# Variants of a Binder for DNA-Binding Protein HU

The target is DNA-binding protein HU from Pseudomonadota, possibly one domain of it.

Target sequence: MNKGNLIDAIAASTGLSKADAGRAIDATTSAIAGELSGGGSVALVGFGTFSVSHRAARMGRNPATGESIHINASNVPKFKAGKALKEACN

Starting binder sequence: DDEDFDLSKLNPENRKEFKEMAKEMASMIRKMRKKGKSEKKVKLVAAMFILPLIILYKVAAAQ

Modelled complex:
């Protein structure tokens, strides 16, 4: 499953052209990514919530070599599916 | 067949989180098939999961 499959599903459901569906997806992903990059969150009722978890810098290990590695602080993007999306899977 | 996500661009923590999310989504799809959901429904839900994966990758790769 890929972006093209999502484009096809949106076009079929809405009557939009595939080009218009693709532009809508790109605008949507950019808007949400921008909000997350600024430290916000995005809740899409009936779908799920995008958020960011801050992770402090730490030491980790390379499991293949056992060697200590430095892990920089990072903002970890996350998505949590809402109840409606989870129920659609049932 | 796969979405082309270049995981080498992600730091280890973001790569781990991205993979965990992808695995969770795959598990939900597998459970739908086990319950006998129609293939049309399964494909729709799978397509809906692509959107969050694209967004998560975009944010993670920009760091």
């Amino acid at each position: 499953m890929n972006k093209g499959n999502l484009i096809d599903a949106i076009a079929a459901s809405t009557g939009l052209s595939k080009a218009d569906a693709g532009r809508a997806i790109d605008a949507t992903t950019s808007a949400i990514a921008g909000e997350l990059s600024g430290g916000g969150s995005v809740a899409l009722v009936g779908f799920g919530t995008f958020s960011v978890s801050h992770r402090a810098a730490r030491m980790g290990r390379n499991p293949a070599t056992g060697e200590s590695i430095h892990i920089n602080a990072s903002n970890v993007p996350k998505f949590k599916a809402g109840k409606a999306l989870k129920e659609a899977c049932n | 067949d796969d979405e082309d996500f270049d995981l080498s661009k992600l730091n280890p923590e973001n790569r781990k989180e991205f993979k965990e999310m992808a695995k969770e989504m795959a598990s939900m799809i597998r459970k739908m098939r086990k319950k006998g959901k129609s293939e049309k429904k399964v494909k729709l839900v799978a397509a809906m999961f692509i959107l969050p994966l694209i967004i998560l990758y975009k944010v993670a790769a920009a760091q």

Every structure and every outcome below is a computer model's view of the interface, not a laboratory measurement.

## Glutamate 13 to aspartate, methionine 21 to asparagine, lysine 43 to arginine

Is changing the binder's glutamate 13 to aspartate, methionine 21 to asparagine and lysine 43 to arginine deleterious to predicted binding of the target? No; the model rates the trio advantageous, and all three carry forward. On the first helix, Glu13 packs on the target's Arg55 and Val76 and forms salt bridges with Arg55 and Arg58. Asp13 keeps the Arg58 bridge and adds a hydrogen bond to Ser74, perhaps because it still offers negative charge to a basic patch. Asn21 only grazes Phe79, where Met21 packed, and residue 43 grazes Met1 either way. The gain belongs to the trio, not to any one member.

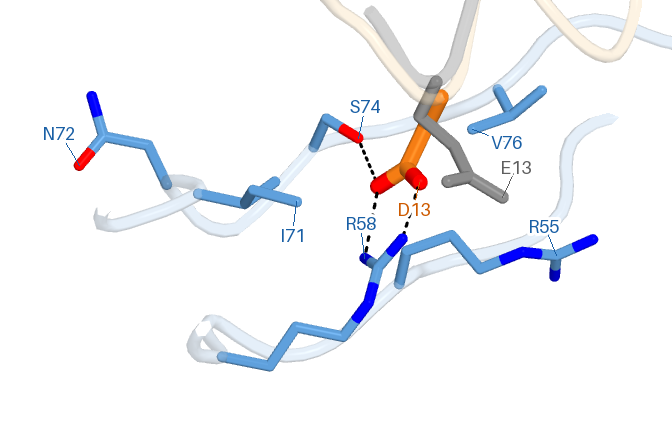
Glutamate 13 to aspartate, with the old side chain in gray, the new one in orange and the target's residues, including Arg55, Arg58 and Ser74, in blue. Only one of the repeated predictions is pictured each time, with dashes for its possible hydrogen bonds; only those that persist from model to model count as bonds in the text.

## Glutamate 3 to serine, asparagine 21 to phenylalanine, glutamine 63 to histidine

If I introduce glutamate 3 to serine, asparagine 21 to phenylalanine and glutamine 63 to histidine, does predicted binding go down? Yes, it drops, so the parent sequence stands. Phe21 does pack on the target's Phe79, but the binder's Met25 lets go of that same residue. At the C-terminal end, Gln63's side chain hydrogen-bonds to the backbone of the target's Asn75; His63 merely brushes it. Losing that polar anchor may contribute. Ser3 gives up only a faint touch on Met1.

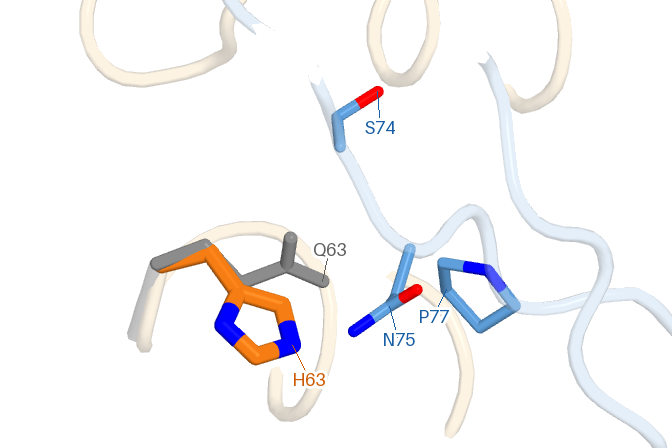
Glutamine 63 to histidine, near the target's Ser74, Asn75 and Pro77.

## Aspartate 2 to serine, alanine 47 to threonine, leucine 56 to glutamate

What's the likely effect of aspartate 2 to serine, alanine 47 to threonine and leucine 56 to glutamate? Likely a loss in predicted binding; none is kept. Leu56, on the second helix, packs on the target's Pro77, Lys78 and Phe79. Glu56 packs only on Pro77, though its side chain hydrogen-bonds to the backbone of Phe79. A charged group is probably a poor substitute for an oily one beside proline and phenylalanine. Ser2 also loses Asp2's hydrogen bond to the backbone of Met1, while Thr47 still packs on Leu6 as Ala47 did.

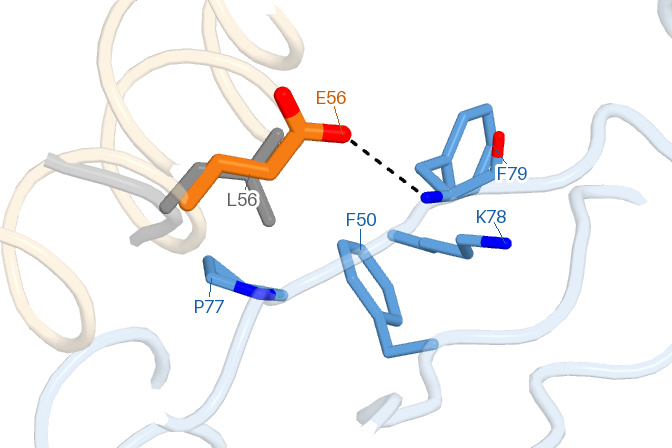
Leucine 56 to glutamate, near the target's Phe50, Pro77, Lys78 and Phe79.

## Asparagine 14 to glutamine, isoleucine 50 to asparagine, leucine 56 to glutamate

What verdict would you give asparagine 14 to glutamine, isoleucine 50 to asparagine and leucine 56 to glutamate for predicted binding? Unfavourable; it goes down, and the parent sequence is unchanged. Gln14 actually improves on Asn14's light touches, packing on the target's Val76 and hydrogen-bonding to the backbone of Asn75. Against that, Ile50 packs on Met1 and Asn2, while Asn50 hardly reaches the target. Glu56 again puts charge in a largely oily spot, a plausible cost here too, although this variant doesn't separate it from the change at 50.

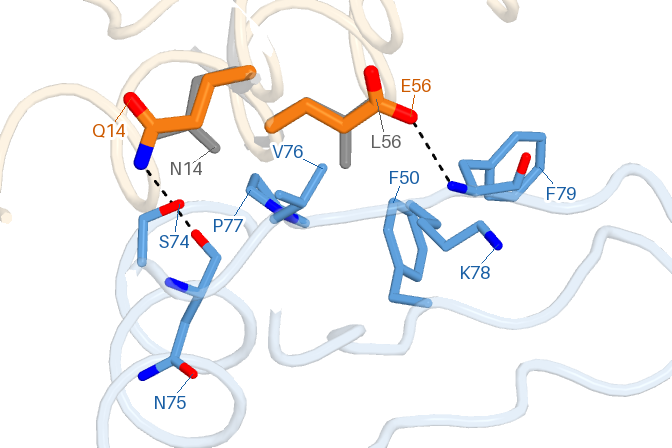
Leucine 56 to glutamate and asparagine 14 to glutamine, near the target's Asn75, Val76, Pro77 and Phe79.

## Methionine 28 to leucine, arginine 43 to glutamine, leucine 51 to isoleucine

Is the set of methionine 28 to leucine, arginine 43 to glutamine and leucine 51 to isoleucine deleterious to predicted binding of the target? No, it is neutral, and the parent sequence stays as it was. Leu28 packs on the target's Cys89 just as Met28 did. Ile51 keeps Leu51's contact with Leu6 and adds Thr29, and Gln43 packs on Met1, which Arg43 only grazed. Meanwhile the binder's Ile50 and Ile54 lose contacts with Met1 and Lys3. Swapping one oily side chain for another of similar size probably changes little at 28 and 51.

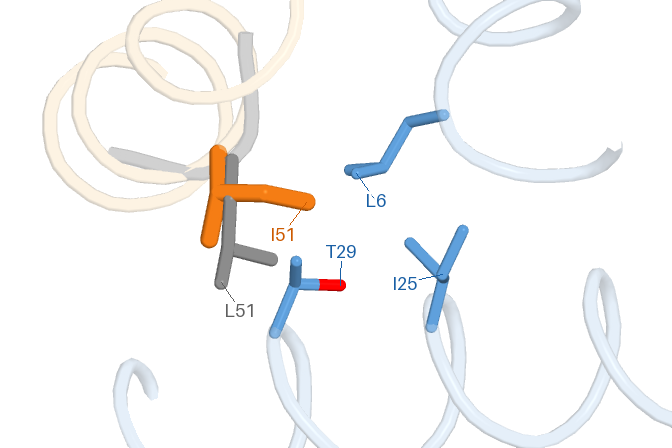
Leucine 51 to isoleucine, near the target's Leu6, Ile25 and Thr29.

## Glutamate 3 to histidine, aspartate 13 to tryptophan, methionine 28 to isoleucine

If I introduce glutamate 3 to histidine, aspartate 13 to tryptophan and methionine 28 to isoleucine, does predicted binding go down? Yes, it drops, and nothing is carried forward. Asp13 has a salt bridge with the target's Arg58 and a hydrogen bond to Ser74. Trp13 loses both and instead packs on Arg55, Arg58 and Ile71. Bulk without negative charge is probably a poor trade between two arginines. Ile28 holds on to Cys89, and His3 loses only a slight touch on Met1.

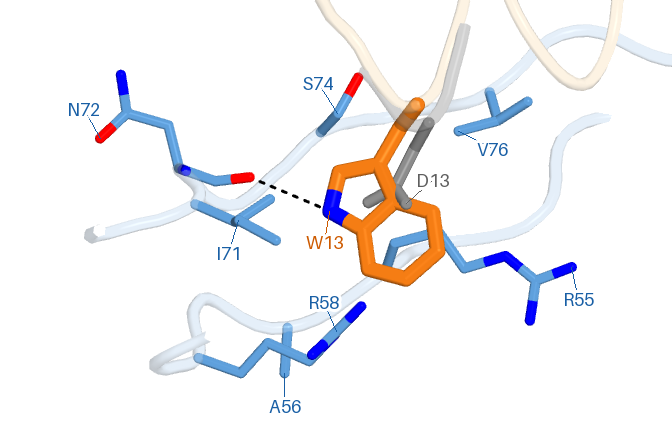
Aspartate 13 to tryptophan, near the target's Arg55, Arg58, Ile71 and Ser74.

## Proline 52 to isoleucine, leucine 56 to isoleucine, alanine 60 to proline

What's the likely effect of proline 52 to isoleucine, leucine 56 to isoleucine and alanine 60 to proline? Likely a loss in predicted binding, so the parent sequence remains. Ile52 keeps all of Pro52's packing on the target's Phe47, Phe50 and Phe79. Ile56 keeps Pro77 but releases Lys78 and Phe79, and Pro60 loses Ala60's contact with Pro77 altogether. Proline deep in a helix generally disturbs it, which may be part of the problem, but the three changes can't be told apart.

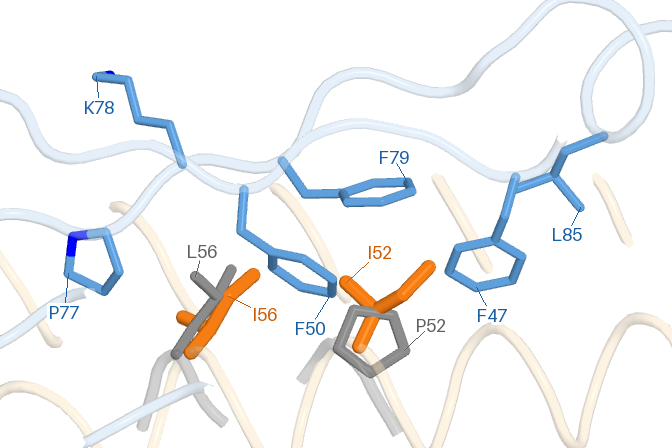
Proline 52 to isoleucine and leucine 56 to isoleucine, near the target's Phe47, Phe50, Pro77 and Phe79.

## Asparagine 21 to isoleucine, leucine 56 to methionine, glutamine 63 to lysine

What verdict would you give asparagine 21 to isoleucine, leucine 56 to methionine and glutamine 63 to lysine for predicted binding? Unfavourable; it goes down, and all three are dropped. Ile21 gains packing on the target's Phe79, yet Met25 loses its own, much as when phenylalanine stood at 21. Met56 touches Pro77 but no longer Lys78 or Phe79. Lys63 has no steady contact, so Gln63's hydrogen bond to the backbone of Asn75 is gone, a likely contributor.

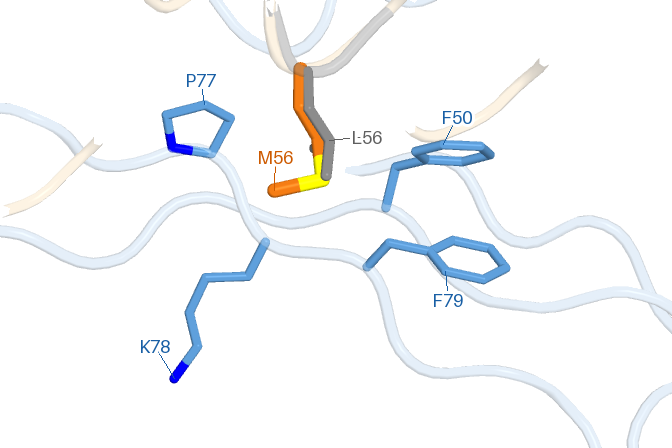
Leucine 56 to methionine, near the target's Phe50, Pro77, Lys78 and Phe79.

## Aspartate 13 to glutamate, valine 45 to alanine, leucine 56 to phenylalanine

Is the combination of aspartate 13 to glutamate, valine 45 to alanine and leucine 56 to phenylalanine deleterious to predicted binding of the target? Yes, strongly deleterious; the parent sequence is kept. The direct contacts don't explain so large a fall. Phe56 still packs on the target's Pro77, Lys78 and Phe79, and Glu13 bridges both Arg55 and Arg58, though it loses the hydrogen bond to Ser74. Ala45 touches the target as faintly as Val45 did. Around them, the binder's Glu17, Met25 and Phe49 lose contacts with Lys78, Phe79 and Leu85.

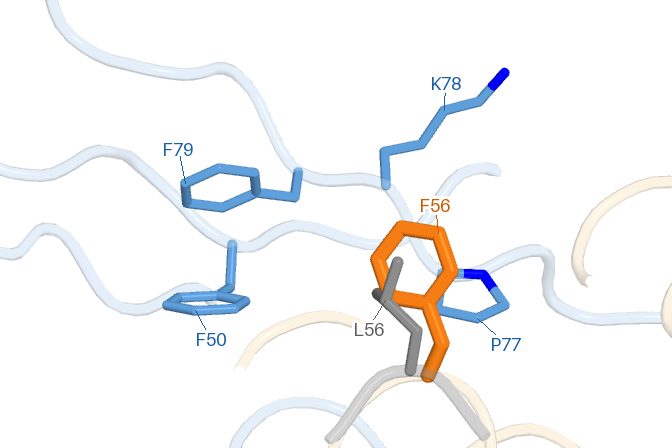
Leucine 56 to phenylalanine, near the target's Phe50, Pro77, Lys78 and Phe79.

## Leucine 56 to tyrosine, valine 59 to threonine, glutamine 63 to lysine

If I introduce leucine 56 to tyrosine, valine 59 to threonine and glutamine 63 to lysine, does predicted binding go down? Yes, it drops a long way, and the parent sequence stands. Here the model can't settle on a placement for any of the new side chains, so there are no new contacts to read. What is at stake is clearer: Leu56 packs on the target's Pro77, Lys78 and Phe79, Val59 on Ala33, Leu36 and Pro77, and Gln63 holds Asn75. Adding polar groups at two oily positions may hurt.

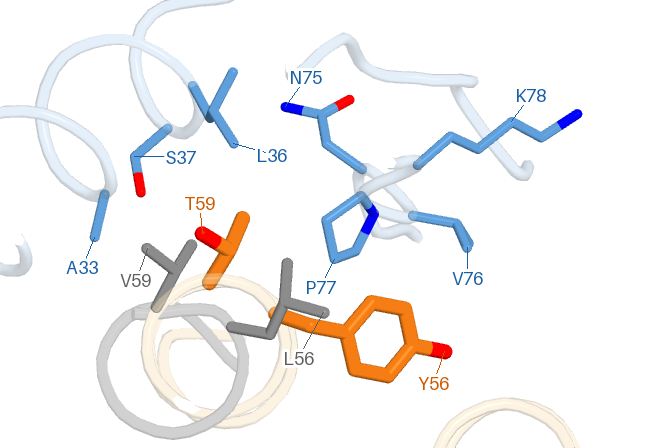
Valine 59 to threonine and leucine 56 to tyrosine, near the target's Ala33, Leu36, Pro77 and Lys78.

## Methionine 48 to leucine, proline 52 to threonine

What's the likely effect of methionine 48 to leucine and proline 52 to threonine? Likely a gain in predicted binding, and both replacements join the parent sequence. Leu48 keeps Met48's packing on the target's Phe47 and adds Leu6, a natural match of oily surfaces. Thr52 gives up Phe47 but stays on Phe50 and Phe79. Across on the first helix, Met28 gains Ala81 and Leu85. The pair arrives together, so the gain can't be assigned to either.

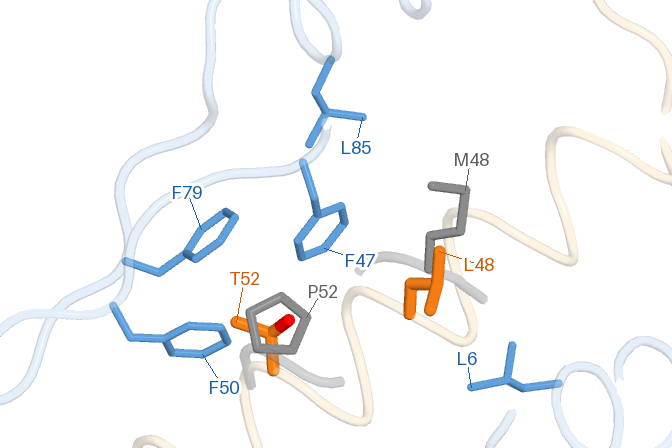
Proline 52 to threonine and methionine 48 to leucine, near the target's Leu6, Phe47, Phe50 and Phe79.

## Aspartate 1 to serine, serine 27 to glycine, isoleucine 50 to arginine

What verdict would you give aspartate 1 to serine, serine 27 to glycine and isoleucine 50 to arginine for predicted binding? Favourable; it goes up, and all three are carried forward. The contacts give little reason. Asp1 and Ile50 only grazed the target's Met1; Ser1 has no steady contact, and Arg50 just brushes Asn2. Residue 27 touches nothing before or after. The binder's Lys37 does regain packing on Asn90, but that is thin evidence for a cause.

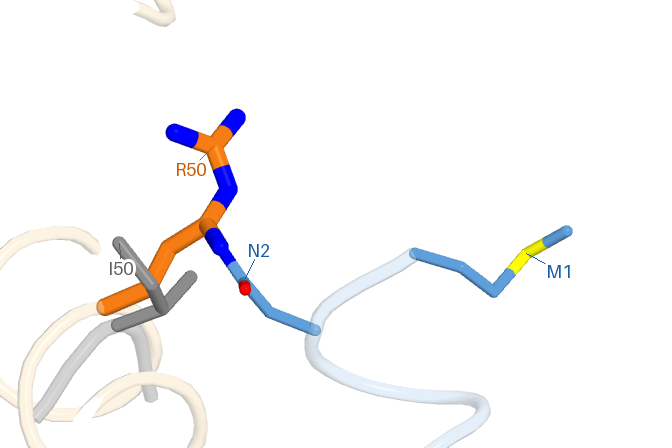
Isoleucine 50 to arginine, near the target's Met1 and Asn2.

## Aspartate 13 to glutamate, threonine 52 to isoleucine

Is pairing aspartate 13 to glutamate with threonine 52 to isoleucine deleterious to predicted binding of the target? Yes, deleterious; Asp13 and Thr52 stay. On paper the new side chains do more: Glu13 bridges both Arg55 and Arg58 of the target, where Asp13 bridges only Arg58, and Ile52 adds Phe47 to Phe50 and Phe79. Yet Met28 loses Ala81 and Leu85, and Phe49 loses Phe47. Local gains may be offset by such losses, so a longer contact list need not mean a better prediction.

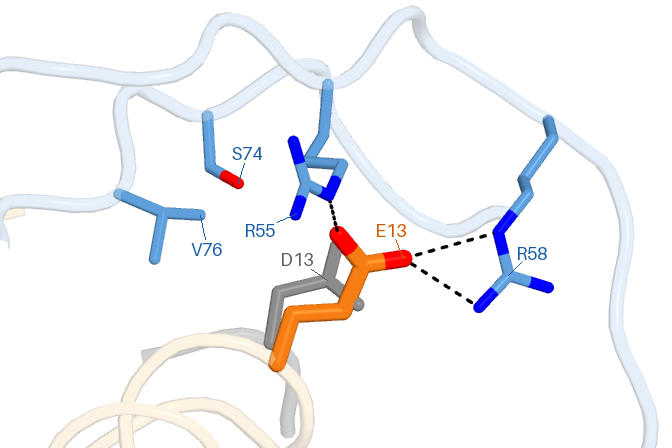
Aspartate 13 to glutamate, near the target's Arg55, Arg58, Ser74 and Val76.

## Lysine 23 to arginine, isoleucine 54 to methionine

If I introduce lysine 23 to arginine and isoleucine 54 to methionine, does predicted binding go down? No, it holds steady, and the parent sequence is left alone. Neither position has a steady contact with the target, before or after. Each swap also preserves character, positive for positive and oily for oily, so a flat result is unsurprising.

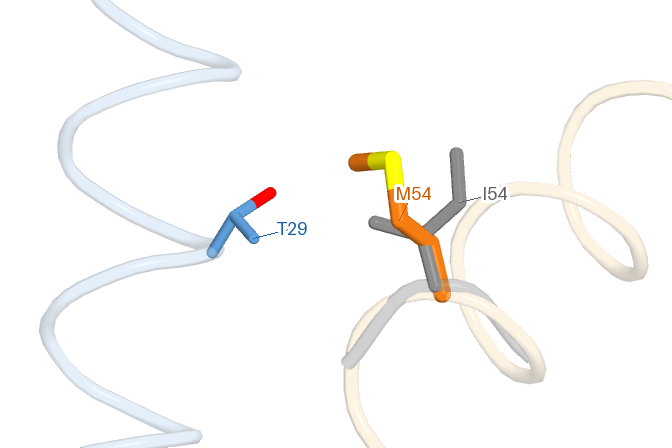
Isoleucine 54 to methionine, near the target's Thr29.

## Glutamate 17 to aspartate, arginine 50 to tryptophan, alanine 60 to leucine

What's the likely effect of glutamate 17 to aspartate, arginine 50 to tryptophan and alanine 60 to leucine? Likely a large loss in predicted binding; none is kept. Glu17 packs on the target's Val76 and Lys78, whereas the shorter Asp17 leaves them for a salt bridge with Arg55. Asp13 then loses its packing on Arg55, perhaps because two acids now compete for one arginine. Asn14 and Asn21 lose contacts too. Trp50 gains Asn2 and Lys3, and Leu60 keeps Pro77, without rescuing the variant.

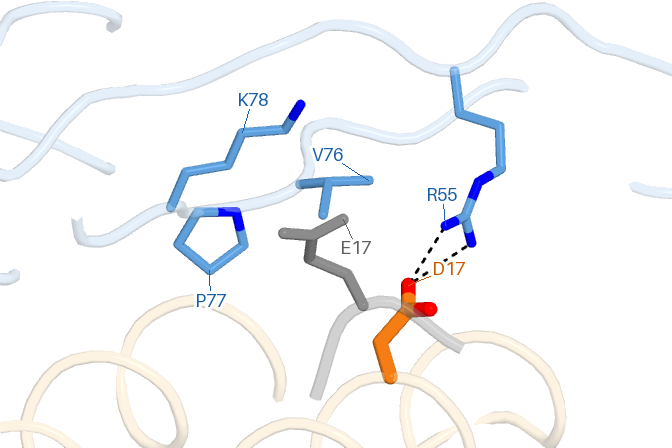
Glutamate 17 to aspartate, near the target's Arg55, Val76, Pro77 and Lys78.

## Asparagine 14 to tyrosine, lysine 58 to valine, glutamine 63 to leucine

What verdict would you give asparagine 14 to tyrosine, lysine 58 to valine and glutamine 63 to leucine for predicted binding? Very unfavourable; it falls far, and the parent sequence stands. Tyr14 keeps the target's Val76 and adds Pro77. Leu63 still packs on Asn75 but, having no polar group in its side chain, can't make Gln63's hydrogen bond to that backbone, a probable part of the cost. Val58 loses faint touches on Ser30 and Ala33, and Asn21 loses its hydrogen bond to the backbone of Phe79.

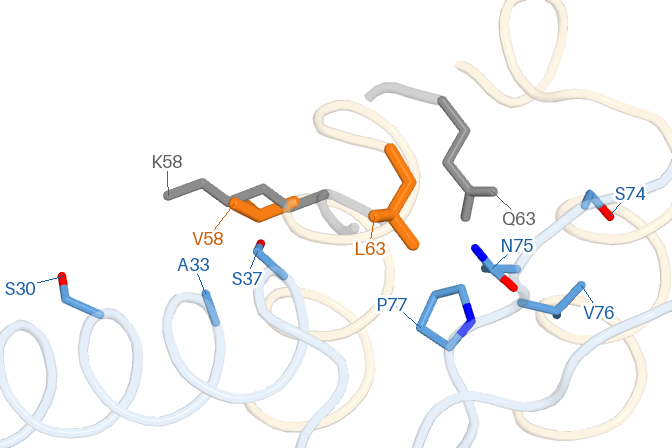
Glutamine 63 to leucine and lysine 58 to valine, near the target's Ser30, Ala33, Asn75 and Pro77.

## Glutamate 20 to lysine, glutamate 39 to proline

Is the pair glutamate 20 to lysine and glutamate 39 to proline deleterious to predicted binding of the target? No, it is neutral, and neither is adopted. Both positions lack steady contact with the target, so even a reversal of charge at 20 has little to act on. Residue 39 lies near the start of the second helix, where proline is generally better tolerated than further in.

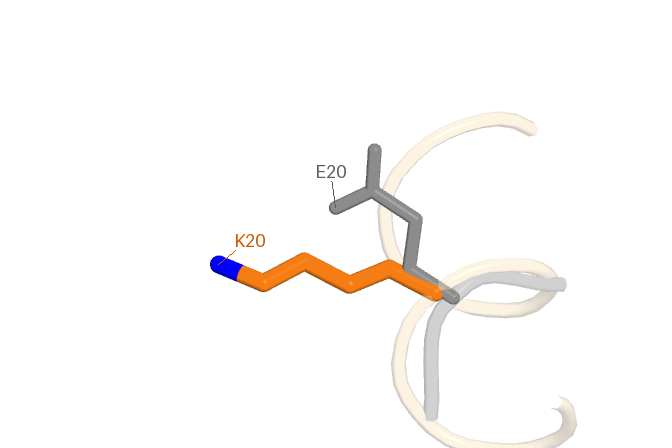
Glutamate 20 to lysine, with no target residue close enough to be drawn.

## The best design

The best design is the parent sequence as it now stands, with eight replacements: Ser1, Asp13, Asn21, Gly27, Arg43, Leu48, Arg50 and Thr52. Its predicted binding is far better than that of the starting sequence.

Final binder sequence: SDEDFDLSKLNPDNRKEFKENAKEMAGMIRKMRKKGKSEKKVRLVAALFRLTLIILYKVAAAQ

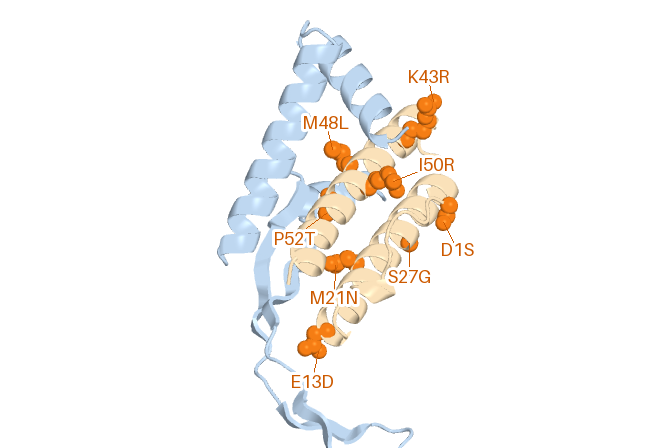
The whole final complex, target in pale blue and binder in pale orange, with side chains that differ from the start as orange spheres.

## What this target wants from a binder

The predictions favor an oily stripe along the second helix. Leu48, Leu51, Ile55, Leu56 and Val59 meet the target's Leu6, Phe47, Phe50, Pro77 and neighbours. Leu56 looks least replaceable: glutamate, isoleucine, methionine, phenylalanine and tyrosine all appear in losing variants, though always in company. At 52, threonine is favored over isoleucine, again without an isolated test.

Facing the target's Arg55 and Arg58, the first helix wants acid. Aspartate is the favored choice at 13, with glutamate and tryptophan both in losing sets, and Glu17 is best left alone. Asn21 ends up hydrogen-bonded to the backbone of Phe79, and oily replacements there came with losses. Met28 covers Ala81, Leu85 and Cys89; leucine looks tolerable in its place.

At the ends of the interface, polar side chains serve as anchors. Gln63 holds the backbone of Asn75, and histidine, lysine and leucine all fail to keep that bond. Lys37 does a similar job at the backbone of Asn90.

Avoid charge at 56, proline at 60 and extra bulk added only to lengthen the contact list. Positions 20, 23 and 39 appear free to vary, so they offer little to gain. The benefit of Ser1, Gly27 and Arg50 remains unexplained, and is best treated as a property of that set.